Scientist: A lone aspartate, set in a loop rich in alanine and proline, marks this site on a polyketide cyclase/dehydrase/lipid transport protein from Alphaproteobacteria. The binder is a nanobody, numbered sequentially rather than by an antibody scheme.

The target sequence is: MPWRVEIDCILDIPMDRAWALVRQPRTLTYISAPLLRFRPIDPPRWPEVWPKTEPETKPETESDTAPDRARAEEAPGVRYRVAMAFLGLVPMGRQWIVVSFPRAGAADPPGARLVRDNGSGDLVRMWDHWIIMVPRSDGRTEYRDRVDIAAGVLTPFIWAFAQVFYRWRQRRWRALCRREKAGGPA

The starting nanobody is: QVQLQESGGGLVQAGGSLRLSCAAAGRLSSNTAVGWFRQAPGKEREFVGTMLLGSGSTYYADSVKGRFIISRDNAKNTVYLQMNSLKPEDTAVYYCAAKEYTPGRAFGITYWGQGTQVTVSS

In silico complex, binder last:
């Protein structure tokens, strides 16, 4: 049974800017440092932007009374093999990072954009991470990390680390946003 | 597959209150978002509000903010819509919808309930 971490914060930038940042692998590197360092294995270099994949599905059906067919088939995310190190020193094994951009459905918060990293690796059988970003009326962005973790007997320990890691990650996100004062006119 | 059933609709005077229930067959995991929608005769369905069950975070349409409250039963598979200070323009069929973010499988599916009528008389 997976254990969950769910943490949210407010980013002091507009949604379009936050979305542009979250799609960049260098953002992952910045917000994870120094707690986790990633070394790409295959491919040996990350792209500048996580590629979008189109769902391998039939066209979405719009119906008030029928099940949402958006789940019929989501295209597999692009897979990235990485080595991880705690504080850059203690090997944490290898992991698959599997990035995709699921469409928001009716029950999602209005205007939400979703990112999923449905990962797994040597230490962690499941590290299924959803990012839920919601535009606020004040022009800022609500940012939520939700991750389900299964690592066998290690699950409580990995979960405890993740509780610290995602809080640190969100602090780094807010710092990044303060430095990235960009976008359109105020 | 999740099946949803709304209940609690009825006739109420303006200024009154009603509480709608959205009951799921089986447990709603904390990996679920539950939304409320309404459709007045001759109009398109409109968003009322959504709750993320894991965090309890809620989001409301401006037309109902401050008057409607989404909550859940701690022990049960039920999400509520408490409607206060009702107005005749709140008259509609109210629907609940649920989406699960299923770990290990790719997709969220949105499941819809059958609807319950709310009529607010002036």

Colleague: The structures are predicted, and every change in binding is a model's assessment of the interface rather than a measurement. Each trial is compared with the best design so far, the parent sequence.

Scientist: The binder's A33, in CDR1, rests against target A107. What does A33R do?

Colleague: Predicted affinity is much lower. The variant has no reliable placement on the target, so its contacts are unknown, but arginine probably needs more room than this loop leaves.

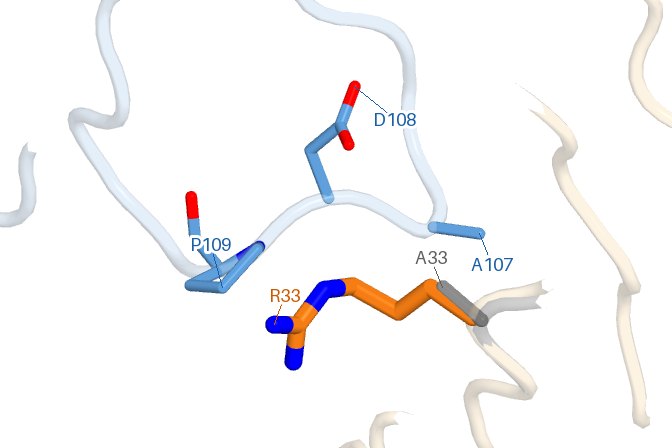
A33R is overlaid on the parent pose near target A107, D108 and P109, with the old side chain gray, the new one orange and target residues blue. In every panel, a dashed line is a polar contact in that particular model; some don't hold up in repeat predictions, and the text doesn't count them.

Scientist: In CDR3, T102 hydrogen-bonds through its backbone to target R116. How about T102L?

Colleague: That gives far lower predicted affinity, with no dependable pose. Leucine has the same backbone groups, so threonine's branched, polar side chain may help shape the loop that presents them.

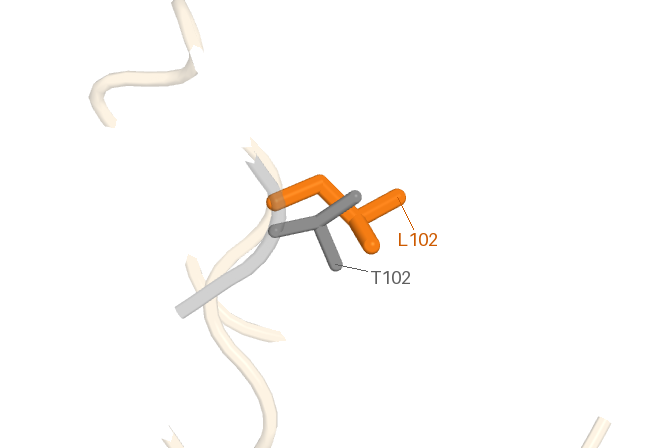
T102L is overlaid on the parent pose.

Scientist: S57, in CDR2, hydrogen-bonds to target R144. What happens with S57R?

Colleague: Predicted affinity is higher, and S57R enters the parent sequence. The arginine forms a salt bridge with target E142 and lies against R144, while binder S55 and Y59 lose their hydrogen bonds to R144. The new bridge and packing seem to outweigh both those losses and the closeness of two positive charges.

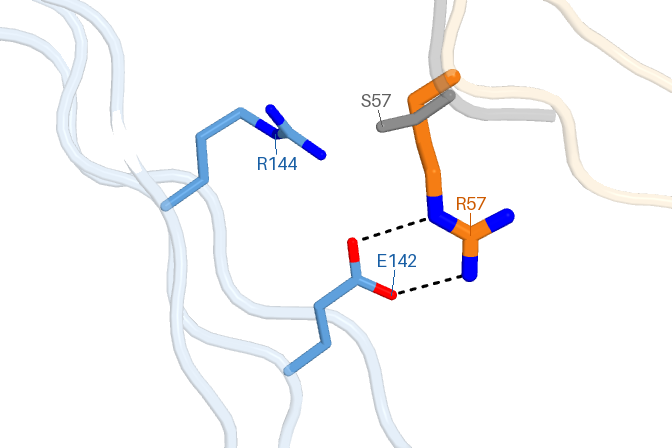
S57R is shown with target E142 and R144.

Scientist: With R57 now touching target E142 and R144, what about R57W?

Colleague: Predicted affinity comes out much lower, and the binding geometry is uncertain. Tryptophan can stack on an arginine, but it is bulky and cannot form the salt bridge, either of which might matter.

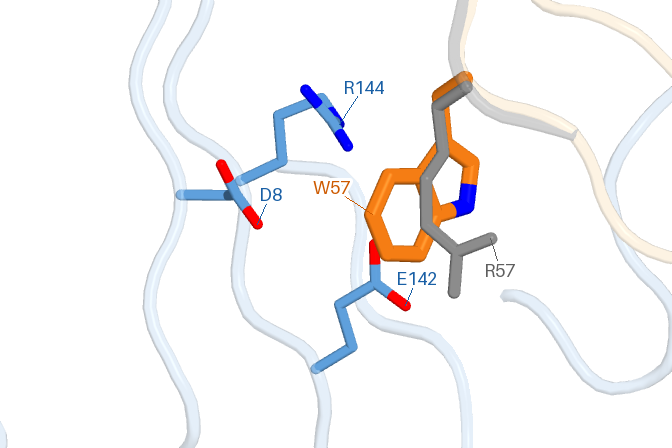
R57W is overlaid on the parent pose near target D8, E142 and R144.

Scientist: And R57D, reversing the charge beside that same target pair?

Colleague: It too has far lower predicted affinity, without a trustworthy pose. Aspartate could in principle pair with R144, but it would repel E142. Taken together, the variants here suggest that a long, positive side chain reaching E142 fits best.

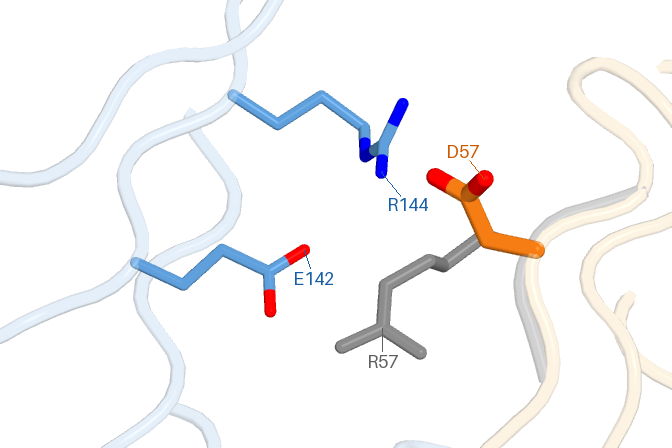
R57D is overlaid on the parent pose near target E142 and R144.

Scientist: A98, at the base of CDR3, only grazes target A107. How does A98V fare?

Colleague: Predicted affinity is much lower, and no clear binding arrangement emerges. Light contact need not mean spare room: valine's branch may crowd the target loop or disturb the base of CDR3.

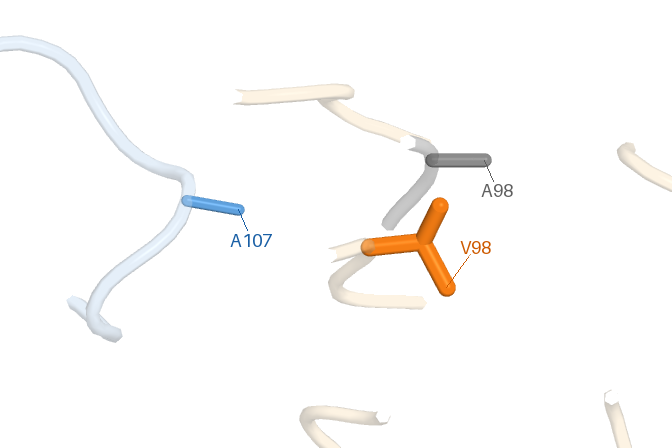
A98V is shown with target A107.

Scientist: L52, in CDR2, sits against target P109 and R144. What follows from L52F?

Colleague: Far lower predicted affinity, with the complex left unsettled. Both side chains are hydrophobic, so shape is the likely issue, with a rigid ring fitting poorly where leucine nestles.

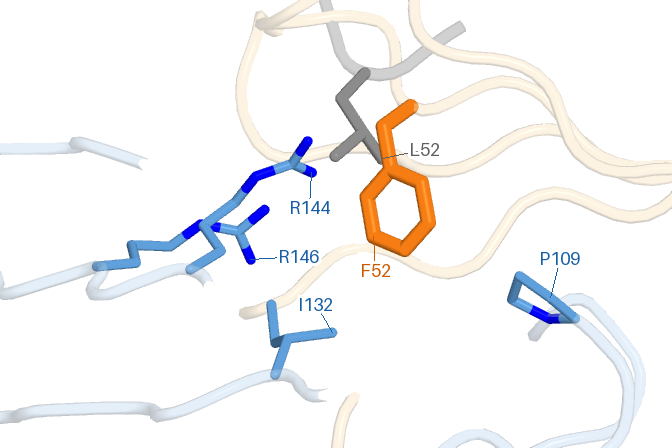
L52F is shown with target P109, I132, R144 and R146.

Scientist: K99, in CDR3, lies against the target's loop aspartate, D108, and forms a salt bridge with it. What about K99L?

Colleague: The change leaves predicted affinity much lower and the pose in doubt. Leucine offers hydrocarbon but no charge, which would plausibly leave target D108 partly buried without its counterion.

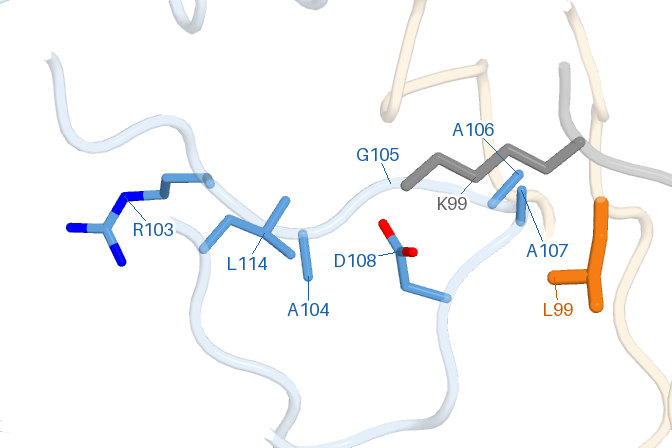
K99L is shown with the target loop from R103 to D108, and target L114.

Scientist: Y59, in CDR2, contacts target P109, V134 and E142, and hydrogen-bonds to E142. What does Y59F do?

Colleague: Predicted affinity is far lower, and the binder cannot be placed reliably. Only the hydroxyl is removed, which points to its bond with E142 as an important part of this contact.

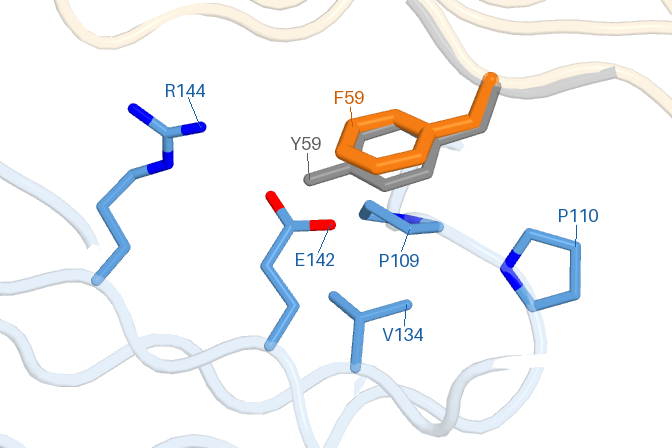
Y59F is overlaid on the parent pose near target P109, P110, V134, E142 and R144.

Scientist: And Y59H, replacing that same tyrosine against target P109, V134 and E142?

Colleague: Again predicted affinity is much lower, with no firm pose. Histidine can hydrogen-bond, but it is shorter. Both changes suggest that this spot needs a ring for packing and a donor that reaches E142.

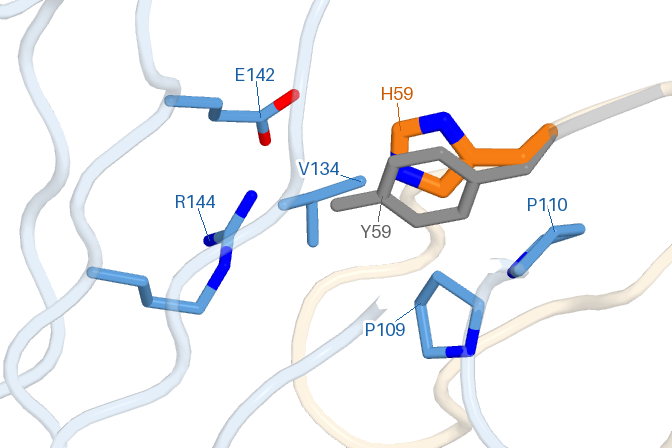
Y59H is overlaid on the parent pose near target P109, P110, V134, E142 and R144.

Scientist: The binder's G108, in CDR3, has no consistent contact with the target. What happens with G108S?

Colleague: This gives higher predicted affinity, so the parent sequence becomes S57R/G108S. Serine brushes target R71, A72 and E74. Elsewhere, binder P103 gains contact with target D148, and binder R57 comes near the like-charged target R136. Such light contacts hardly explain the gain, though replacing a flexible glycine may steady CDR3.

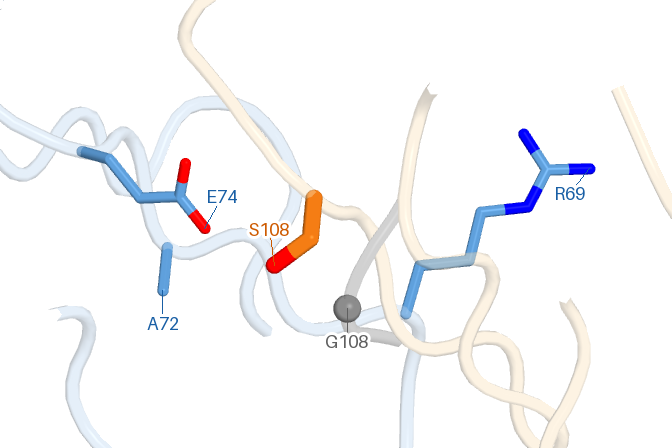
G108S is shown with target R69, A72 and E74.

Scientist: N31, in CDR1, hydrogen-bonds to target R4 and D148. How does N31D turn out?

Colleague: Predicted affinity is much lower, even though the aspartate forms salt bridges with target R4 and R146. It gives up asparagine's hydrogen-bond donor and puts negative charge near D148, which may cost more than the bridges return.

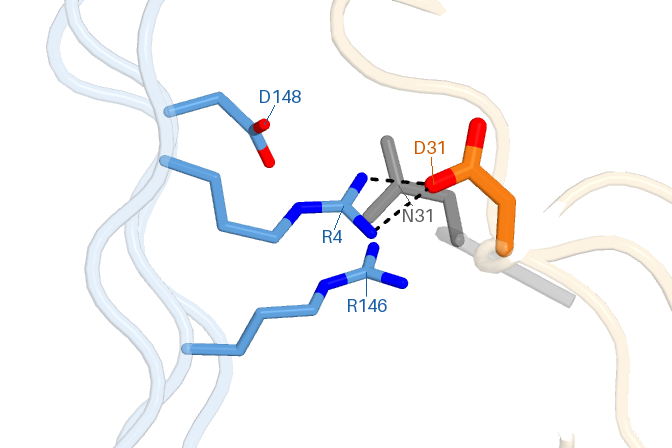
N31D is shown with target R4, R146 and D148.

Scientist: T50, in CDR2, hydrogen-bonds to the backbone of target A107. What about T50E?

Colleague: Far lower predicted affinity results, and the pose is unresolved. Glutamate lacks threonine's hydroxyl, and its longer, charged side chain is probably hard to fit so close to the target's backbone.

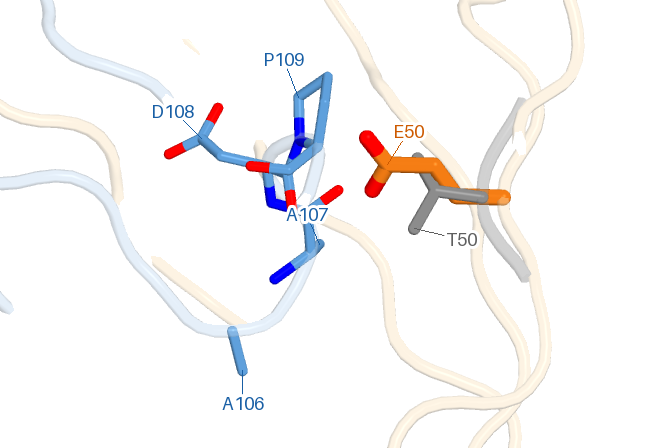
T50E is overlaid on the parent pose near target A106, A107, D108 and P109.

Scientist: Back at binder L52, against target P109 and R144, what does L52K do?

Colleague: Predicted affinity is much lower, with no convincing placement. Lysine would bring positive charge near target R144 and R146 while giving up branched packing. Alongside L52F, this suggests a preference for a medium-sized aliphatic residue.

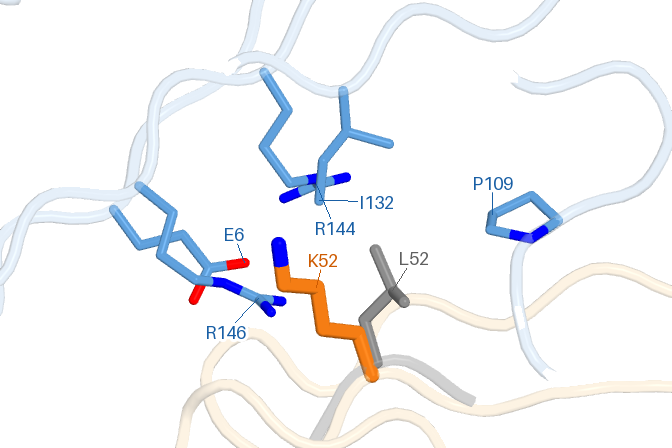
L52K is overlaid on the parent pose near target E6, P109, I132, R144 and R146.

Scientist: The binder's T110, in CDR3, makes no lasting target contact. How about T110V?

Colleague: Predicted affinity is lower. Valine's backbone hydrogen-bonds to that of target A70, and binder R57 is no longer close to target R136. Neither shift explains the loss; perhaps threonine's hydroxyl helps the loop keep its shape.

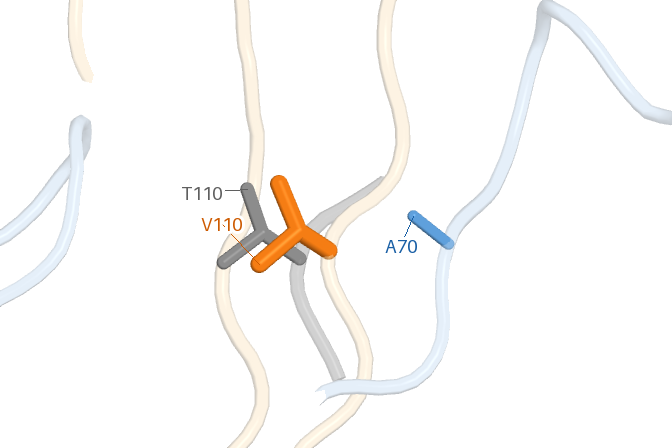
T110V is shown with target A70.

Scientist: The binder's S108 lightly touches target R71, A72 and E74. What comes of S108D?

Colleague: Much lower predicted affinity. The aspartate loses those contacts and merely skims target W130. Repulsion from E74 may displace it, so a small, neutral side chain seems to suit this position better than either an acid or glycine.

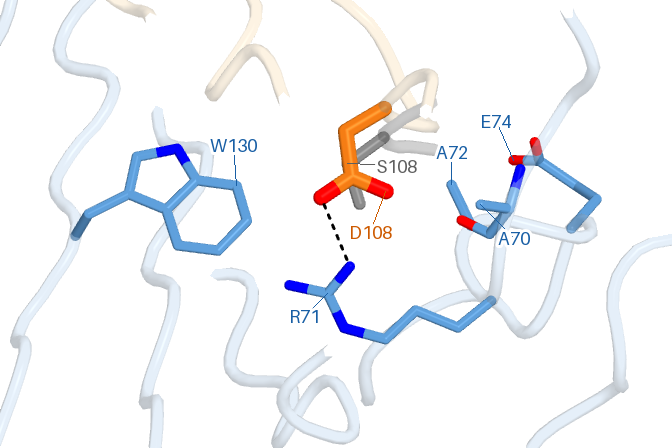
S108D is shown with target A70, R71, A72, E74 and W130.

Scientist: S30, in CDR1, hydrogen-bonds to target R4. What does S30Y do?

Colleague: It makes predicted affinity far lower. Tyrosine leans on R4 and bonds to it through the backbone, but the side-chain hydrogen bond is gone. Binder Y101 also loses contact with target I132, and binder R57 moves away from target R136. The larger residue may be nudging the wider interface out of register.

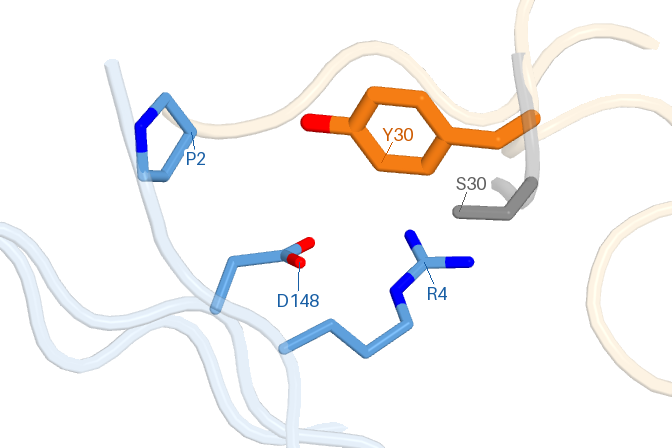
S30Y is shown with target P2, R4 and D148.

Scientist: The binder's P103, in CDR3, rests on target M126 and D148. How does P103R fare?

Colleague: Predicted affinity is higher, and the change is kept. Arginine forms a salt bridge with D148 despite the nearby positive charge of target R4. The pose shifts, binder Y101 gains contact with target L114, and binder R57 leaves the vicinity of target R136. The bridge is a likely contributor, though its effect cannot be separated from that rearrangement.

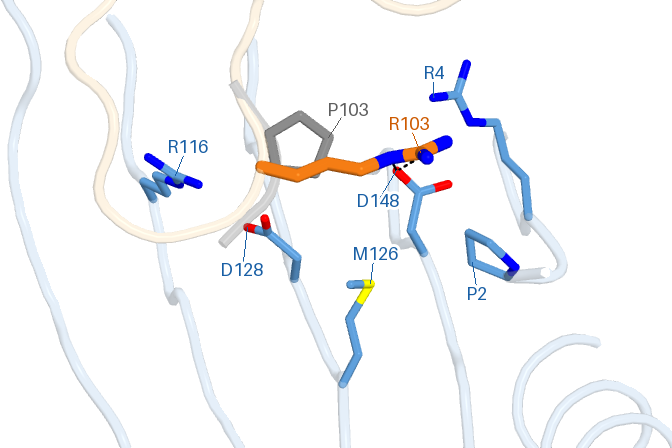
P103R is shown with target P2, R4, R116, M126, D128 and D148.

Scientist: Which design is best overall?

Colleague: The one carrying S57R/G108S/P103R. Its predicted affinity is much higher than that of the starting nanobody, and its interface is modelled with confidence.

Its sequence is: QVQLQESGGGLVQAGGSLRLSCAAAGRLSSNTAVGWFRQAPGKEREFVGTMLLGSGRTYYADSVKGRFIISRDNAKNTVYLQMNSLKPEDTAVYYCAAKEYTRGRAFSITYWGQGTQVTVSS

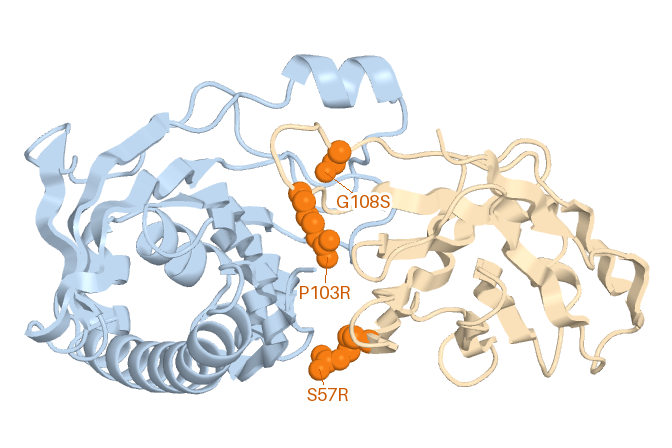
The final complex has the target in pale blue and the binder in pale orange, with side chains that differ from the start as orange spheres.

Scientist: So what does this target want from a binder?

Colleague: The predictions favor a close fit around the target loop from A106 to P110. On the binder, that means small residues at A33 and A98, a short hydrogen-bond donor at T50, leucine at 52, and positive K99 against target D108. Binder Y101 also bonds to that aspartate, and framework F37, F47 and W112 contact the loop, though no trial tests these.

On the target's strands, the predictions favor binder arginines at 57 and 103, reaching E142 and D148, with binder Y59 supplying both a ring and a hydroxyl. They also favor compact, neutral polar residues at binder S30, N31, T102, S108 and T110.

The things to avoid are extra bulk against the target loop, loss of those polar side chains, and acids at binder positions 31, 50, 57 or 108. The site's many arginines make acids look attractive, but acidic residues lie among them, and the added salt bridges that accompany higher predicted affinity are those made to the target's acids.